User: The target is the probable chemoreceptor glutamine deamidase CheD from bacteria, or possibly one domain of it, and the binder is a nanobody.

Target: MKKISVVHVGQGEFMTGEGEDLVLTTVLGSCVSVCLFDPERKVGGMNHFLVPESRSGSLRESRSGVHAMELLINAIMKAGARREHLCAKIFGGSRMIDGGTDIGAMNSRFALQFIKNEGIRCAGVDVGGTLGRKIRFWPGTGKAQRKFLEDFVSTEAALLRTRQTTARPFPEVEFF

Starting nanobody: EVQLVESGGGLVQAGGSLRLSCVASGITFSDSLNAWYRQPPGNERDWVATILDTIRAYADSVKGRFTVSRDNAKNTLYLQMNSLEPEDTATYYCWDPDNGIWGQGTLVTVSS

The predicted pose of the binder on its target:
Amino acid sequence: MKKISVVHVGQGEFMTGEGEDLVLTTVLGSCVSVCLFDPERKVGGMNHFLVPESRSGSLRESRSGVHAMELLINAIMKAGARREHLCAKIFGGSRMIDGGTDIGAMNSRFALQFIKNEGIRCAGVDVGGTLGRKIRFWPGTGKAQRKFLEDFVSTEAALLRTRQTTARPFPEVEFF
Amino acid sequence: EVQLVESGGGLVQAGGSLRLSCVASGITFSDSLNAWYRQPPGNERDWVATILDTIRAYADSVKGRFTVSRDNAKNTLYLQMNSLEPEDTATYYCWDPDNGIWGQGTLVTVSS
Repeated sequence: MKKISVVHVGQGEFMTGEGEDLVLTTVLGSCVSVCLFDPERKVGGMNHFLVPESRSGSLRESRSGVHAMELLINAIMKAGARREHLCAKIFGGSRMIDGGTDIGAMNSRFALQFIKNEGIRCAGVDVGGTLGRKIRFWPGTGKAQRKFLEDFVSTEAALLRTRQTTARPFPEVEFF
Repeated sequence: EVQLVESGGGLVQAGGSLRLSCVASGITFSDSLNAWYRQPPGNERDWVATILDTIRAYADSVKGRFTVSRDNAKNTLYLQMNSLEPEDTATYYCWDPDNGIWGQGTLVTVSS
């Protein structure tokens, strides 16, 4: 029986891999994960990041987001991918707190714009909403699974949650 | 309550055009992320297009042929589909992630 390796990708991290026996996983609130895959070379990877809000509101380079993407792309290409083959699936970017700046939308906007500007094919987008996400990604095949997490909360939402209880249906599981 | 209703589907010959609409009630589309998906007969639901603020993203298979847009005054999401191909045959769904809801779908059939 073949062993399945499951590797968690945390905030600010990335991982590459190949083969059908490797699954990359991450948990997202307002952060985004970009999953890149070369379908011909059967190698891919996943990151998990957020972009800081610009204080001035002017056009501001997102060094952390660009850095996260460059690290992932460079690692996948070093592992044998070709840039012209890359396909992307993008997840996360939930609005975790009512009111104020929608950090999830900012992260989603960055990831979508980056993929467009780099000319990378986009194979799936599952961003936004108000629920956390658990993502599983098979870098060797490019398949991805998303499960909504109704009880995932940020630190601020956790403080508000201590006054409330909620009963919700199980989140739907979808493949992308 | 909260509802999304797609319309504008139908039978069209290859090379033709259709414009799909998705009207929301009980919610407002303005500043929301919204998307179009499609489900070909006997297959899984595939992502087609996403609109977020000024950003529009498209699946590679429809890029250059399809355009997503939104009219906030009419609370309506649109999908303009040009140069239709038989492979575009599917039921098209509008999705609002903030409310976790899908429309009921509108069937598009492209004949050769």

What is the site like?

Advisor: It includes a target helix bearing Arg109, Leu112 and Lys116, a strand bearing Val125 and Val127, and nearby loops. Numbering is sequential along each chain. However plausible they seem, all structures and binding effects here are computed, not measured.

User: The first trial is Asp53→Gly in the binder's CDR2, where the aspartate forms a salt bridge with target Arg109. Is the variant predicted to bind more weakly or more strongly?

Advisor: More weakly, by prediction. Gly53 makes no steady contact and the pose shifts, suggesting that the charge pair helps position the loop.

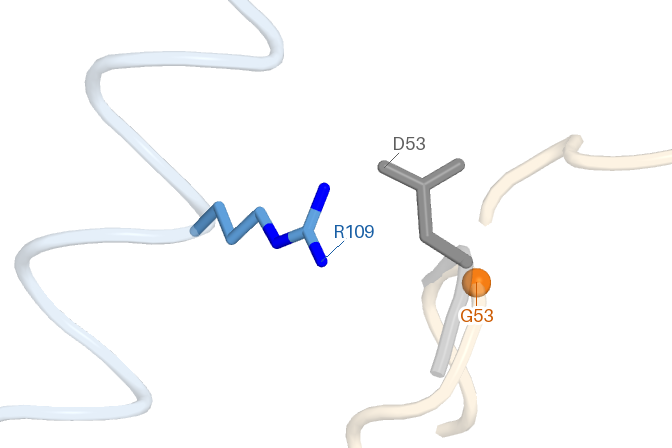
Asp53→Gly beside target Arg109, with the old side chain gray, the new orange and target residues blue. These views use one predicted model apiece and draw its polar contacts as dashes; the discussion ignores those that don't recur across predictions.

User: What is your verdict on Asp53→Trp with Trp95→Asn? Binder Asp53 pairs with target Arg109, while binder Trp95, in CDR3, has no steady contact.

Advisor: Very unfavourable; predicted binding falls sharply. No reliable pose emerges. Losing the salt bridge may contribute, but the two substitutions cannot be separated.

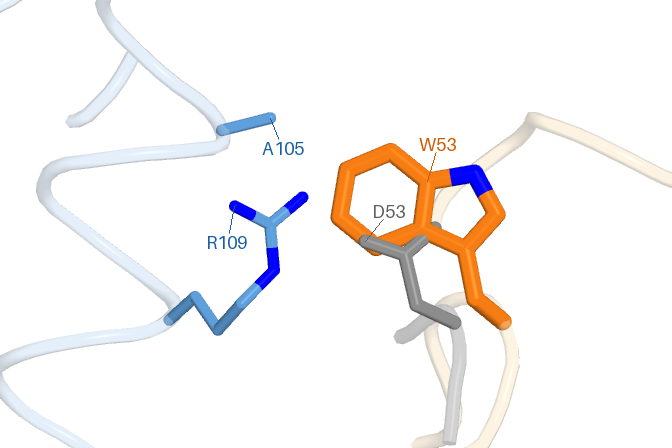
Asp53→Trp near target Ala105 and Arg109, with the variant laid onto the earlier pose.

User: Does Leu33→Tyr with Arg56→Thr push predicted affinity up or down? Leu33, in CDR1, rests against target Val127, and Arg56, in CDR2, grazes target Lys116.

Advisor: Up, in the model, so both enter the working design, the best so far. Tyr33 contacts target Val125 and Val127 and hydrogen-bonds to the Val125 backbone. Thr56 still grazes Lys116. Either the new bond or less positive charge near that lysine could help.

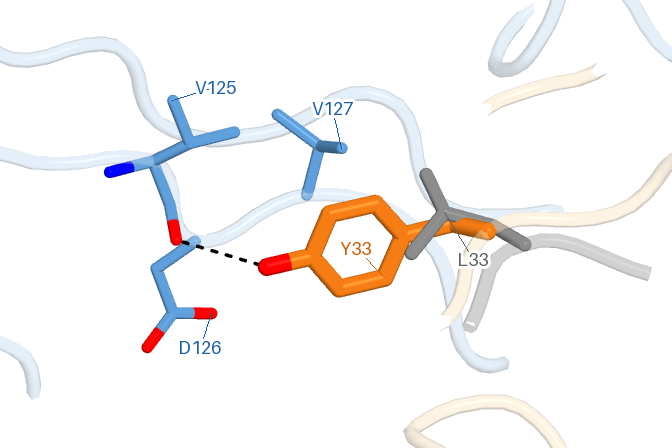
Leu33→Tyr beside target Val125, Asp126 and Val127.

User: Is Ser32→Thr with Leu52→Trp expected to give the target a stronger partner? Binder Ser32 has no steady contact, while Leu52 lies against target Ser108, Arg109 and Leu112.

Advisor: No, a far weaker one is predicted, with no dependable pose. Tryptophan may be too bulky against the helix, though the threonine could also matter.

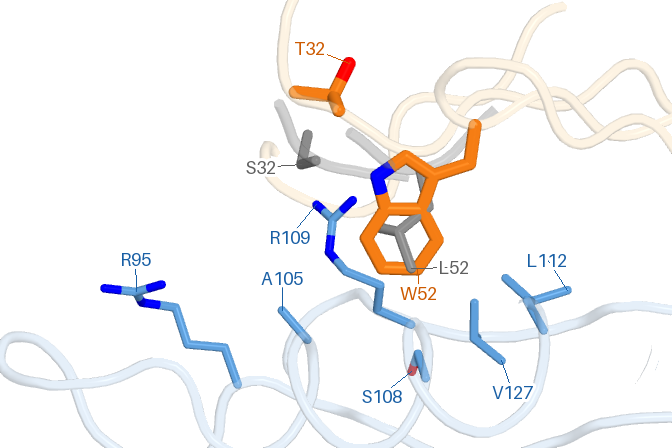
Leu52→Trp and Ser32→Thr, with target Ser108, Arg109 and Leu112.

User: Any penalty from Asp53→Arg, Thr56→Asp and Asp98→Thr? Asp53 pairs with target Arg109, and Thr56 brushes target Lys116. Asp98 forms a salt bridge with target Arg95 and hydrogen-bonds to the target's Gly129 backbone.

Advisor: Yes, a large predicted penalty. The pose shifts, Arg53 faces the like charge of Arg109, and Thr98 loses both bonds. Those costs apparently outweigh a new salt bridge from Asp56 to Lys116.

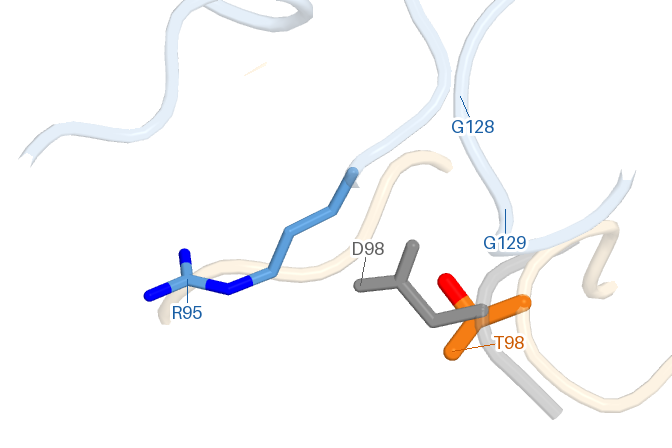
Asp98→Thr beside target Arg95, Gly128 and Gly129.

User: Is a variant with Ser32→Gly, Tyr33→Leu and Ile55→Tyr expected to bind more weakly or more strongly? Ser32 lacks a steady partner, Tyr33 meets target Val125 and Val127, and Ile55 leans on target Arg109.

Advisor: Much more weakly, the prediction says. The binder cannot be placed with confidence, so contacts do not reveal which substitution is responsible.

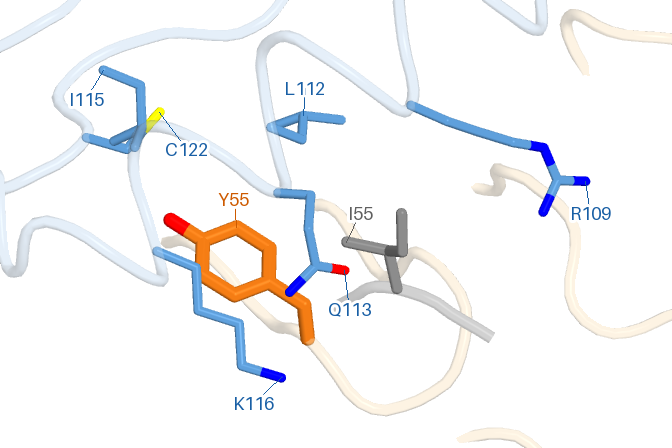
Ile55→Tyr near target Arg109, Leu112, Gln113 and Lys116.

User: How would you judge Ala57→Ser, where the binder's alanine just reaches target Leu112?

Advisor: Unfavourable; computed binding goes down. In a shifted pose, Ser57 hydrogen-bonds to the backbone of target Val125 and Val127 and touches Asp126. However, binder Tyr33 loses its hydrogen bond and Asp53 its salt bridge, so the new bonds seem to displace more valuable ones.

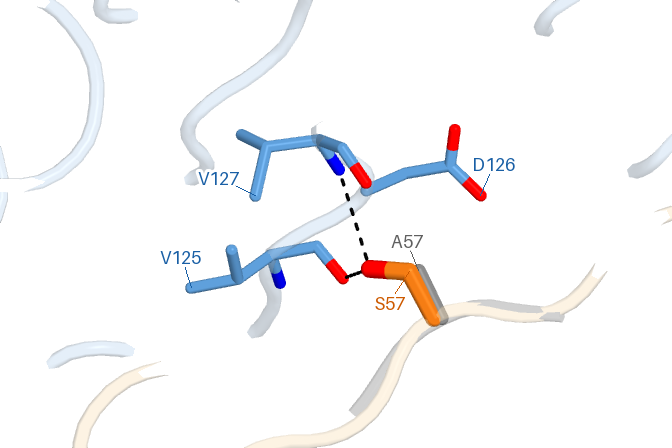
Ala57→Ser with target Val125, Asp126 and Val127, the old binder laid onto the new pose.

User: Which way do Asp53→Glu, Ala57→Val and Asn99→His move computed affinity? Asp53 pairs with target Arg109, Ala57 skims target Leu112, and Asn99, in CDR3, has no steady contact.

Advisor: Up, as modelled, and all three join the working design. Glu53 keeps the salt bridge and also lies along Arg109. Val57 nestles against target Leu112 and Cys122, while His99 finds no steady partner. Binder Thr56 gains a backbone hydrogen bond to target Lys116, though Tyr33 loses its packing with Val125. Longer reach and added hydrophobic contact plausibly help, but no substitution is isolated.

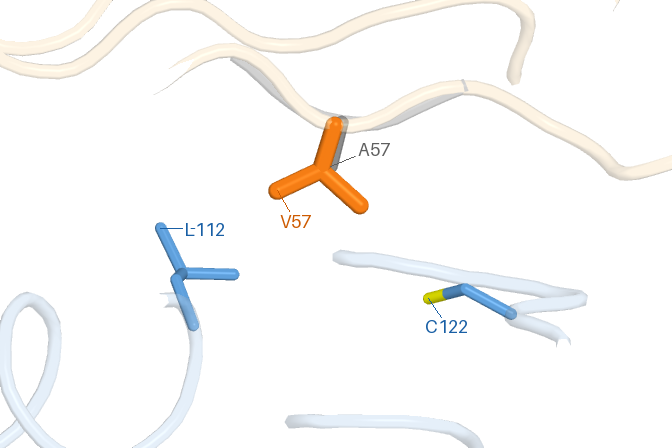
Ala57→Val beside target Leu112 and Cys122.

User: Are Thr50→Ile, Glu53→Pro and Ala59→Gln predicted to make a stronger partner? Thr50 sits against target Val125, Glu53 pairs with target Arg109, and Ala59 grazes target Cys122.

Advisor: No, a much weaker one is expected, and its pose is uncertain. Proline removes the charge and may distort CDR2, although the other changes could share the blame.

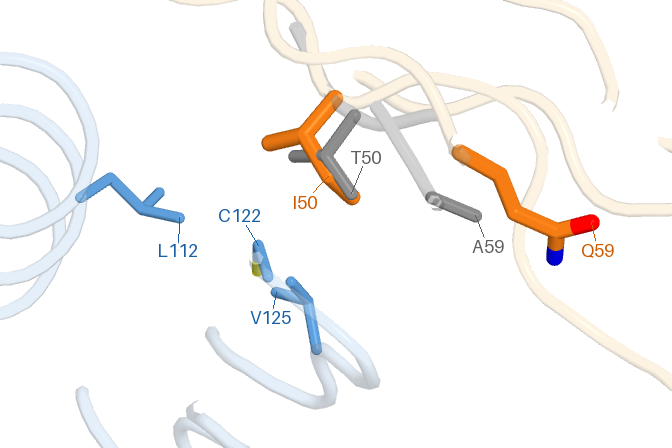
Thr50→Ile and Ala59→Gln, with target Leu112, Cys122 and Val125.

User: Any modelled binding cost to Pro97→Gln? This CDR3 proline rests on target Gly128.

Advisor: Yes, a heavy predicted cost, and no trustworthy pose remains. The ring probably fits closely against the glycine while stiffening CDR3, which flexible glutamine would do poorly.

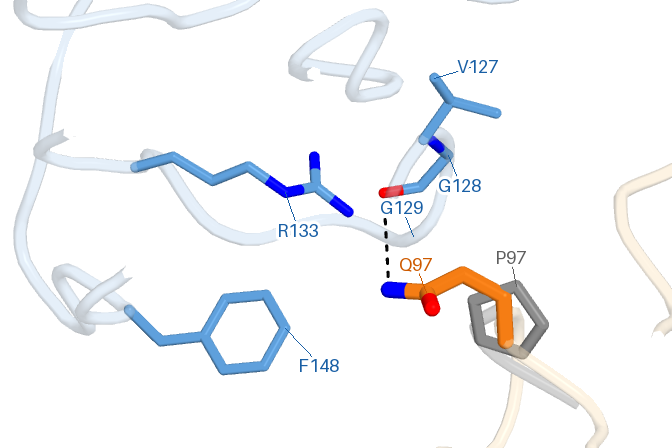
Pro97→Gln near target Val127, Gly128, Gly129 and Phe148.

User: In the current working design, Tyr33 touches target Ala105, Ser108, Val127 and Gly128, hydrogen-bonding to Ser108 and the backbone of Gly93, Gly104 and Ala105. Would Tyr33→Leu weaken or strengthen computed binding?

Advisor: Probably neither; the predictions are roughly equal, so tyrosine stays. Leu33 contacts only Val127, and binder Asp98 loses its bond to target Gly129. Tyrosine's hydrogen bonds may merely repay the cost of displacing water.

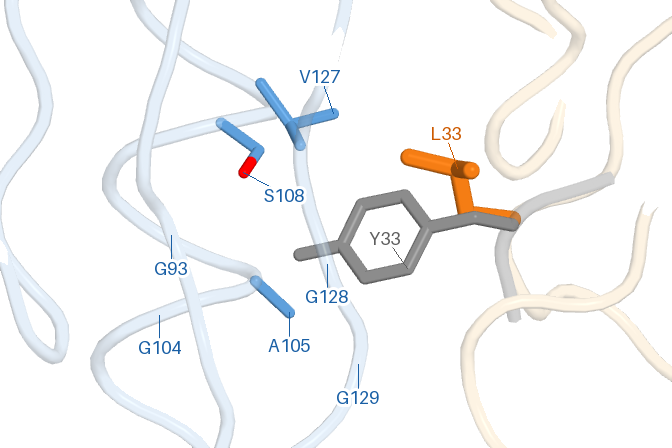
Tyr33→Leu among target Ala105, Ser108, Val127 and Gly128.

User: What verdict does Tyr33→Val get, starting from those same contacts?

Advisor: Favourable; predicted binding goes up, and Val33 is carried forward. It touches only target Val127, and binder Val57 loses contact with target Cys122, so contacts alone do not explain the gain. A compact, beta-branched side chain may fit with less strain.

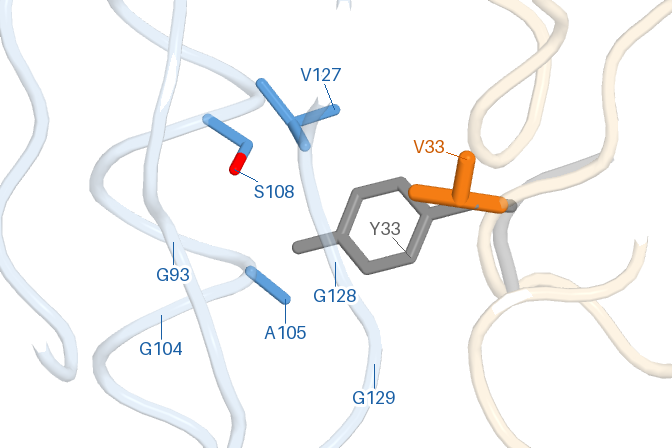
Tyr33→Val among target Ala105, Ser108, Val127 and Gly128.

User: Binder Val33 sits against target Val127. Does Val33→Thr send predicted affinity up or down?

Advisor: Neither direction, the model suggests, so valine stays. Thr33 only brushes target Val127 and Gly128. Its similar outline hints that shape matters more here than hydrophobicity.

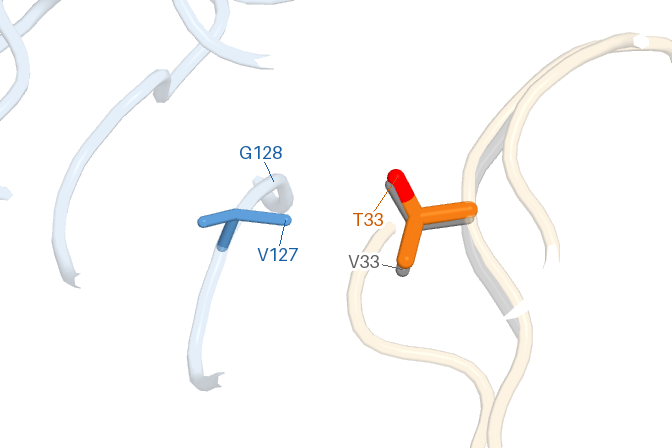
Val33→Thr beside target Val127 and Gly128.

User: Are Thr50→Asp, Ile55→Leu and Trp95→Leu expected to yield a stronger partner? These binder residues currently touch target Val125, Arg109 and Phe148, respectively.

Advisor: No, a far weaker one by computation, without a settled pose. Burying a charge against Val125 or losing aromatic contact with Phe148 could each be costly.

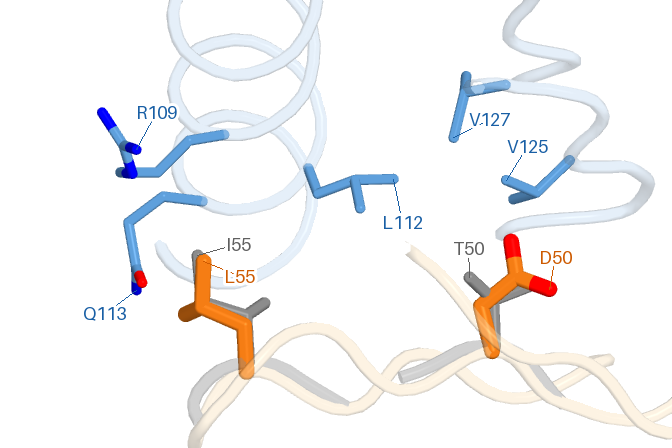
Ile55→Leu and Thr50→Asp near target Arg109, Leu112 and Val125, with the variant laid onto the earlier pose.

User: Any penalty from Val33→Leu with Glu53→Leu? Val33 meets target Val127, and Glu53 lies along target Arg109 in a salt bridge.

Advisor: Yes, a large one is predicted. Both leucines keep the packing, but that bridge disappears. Gains elsewhere, including a salt bridge from binder Asp60 to target Arg121, do not compensate. The lost charge is a likely cause, though earlier trials also favour valine over leucine at 33.

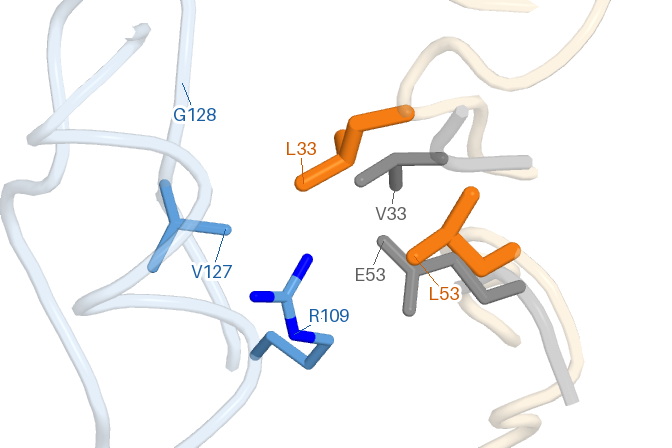
Val33→Leu and Glu53→Leu, with target Arg109, Val127 and Gly128.

User: Is the variant with Val33→Phe and Ala59→Val predicted to bind more weakly or more strongly? Val33 contacts target Val127, and Ala59 just reaches target Cys122.

Advisor: More weakly, according to the prediction. Phe33 has no steady contact, while Val59 still only grazes Cys122. The ring may not fit where valine does, though its effect is not isolated.

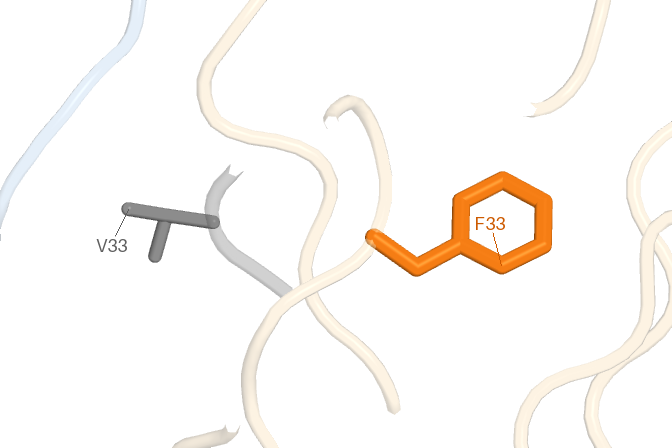
Val33→Phe, with the old binder laid onto the new pose and no target residue close enough to draw.

User: What is your verdict on Val33→Leu, Thr50→Trp and Ala59→Met? The old residues touch target Val127, Val125 and, faintly, Cys122, respectively.

Advisor: Very unfavourable; modelled binding drops steeply. Trp50 covers Val125 and Val127, Leu33 moves to target Ser108 and Leu112, and Met59 has no steady partner. In this shifted pose, binder Glu53 loses its salt bridge and Ile55 leaves target Arg109 for Lys116. The added bulk probably pushes CDR2 out of place.

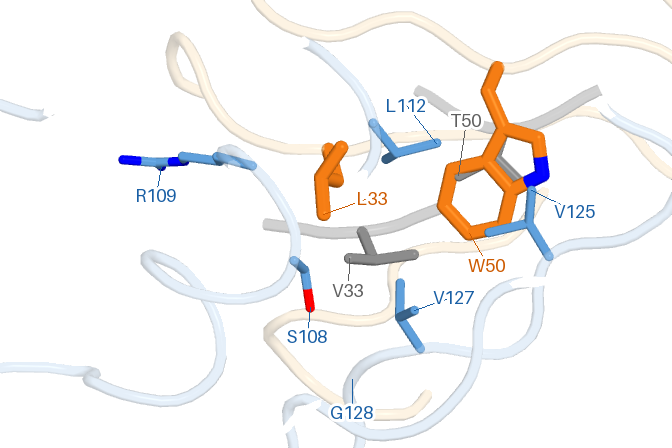
Val33→Leu and Thr50→Trp, with target Ser108, Leu112, Val125 and Val127.

User: Which design is best overall?

Advisor: The one carrying Leu33→Val, Asp53→Glu, Arg56→Thr, Ala57→Val and Asn99→His. It is predicted to bind far better than the start, with a confidently modelled interface.

Final nanobody: EVQLVESGGGLVQAGGSLRLSCVASGITFSDSVNAWYRQPPGNERDWVATILETITVYADSVKGRFTVSRDNAKNTLYLQMNSLEPEDTATYYCWDPDHGIWGQGTLVTVSS

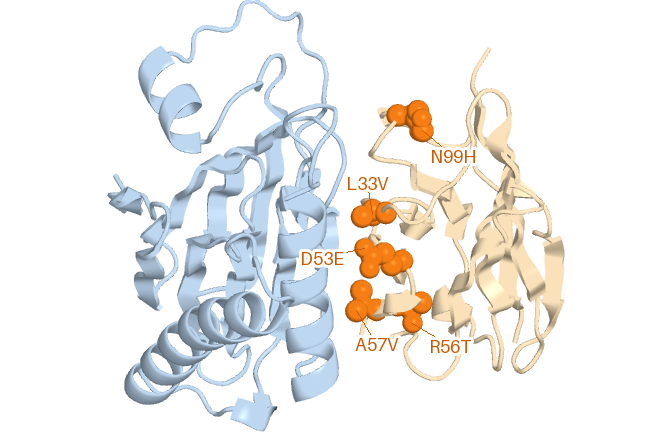
The final complex, with the target pale blue, the binder pale orange and side chains that differ from the start as orange spheres.

User: What does this target want from a binder?

Advisor: Along the target helix, the predictions favour an acidic residue at binder position 53, facing Arg109, surrounded by the binder's aliphatic Leu52, Ile55 and Val57.

At the target strand, they favour a small beta-branched residue at binder position 33, beside Val127. Binder Thr50 and framework Trp47 cover target Val125, while framework Tyr37 hydrogen-bonds to its backbone.

In CDR3, they favour keeping Pro97 against target Gly128. The best design also retains aromatic Trp95 against target Phe148 and acidic Asp98 against target Arg95.

The predictions argue against removing the charge at binder position 53, placing serine at 57, or trusting extra hydrogen bonds to improve binding. Large aromatics at 50, 52 and 55 also look risky, though that evidence comes only from combined substitutions.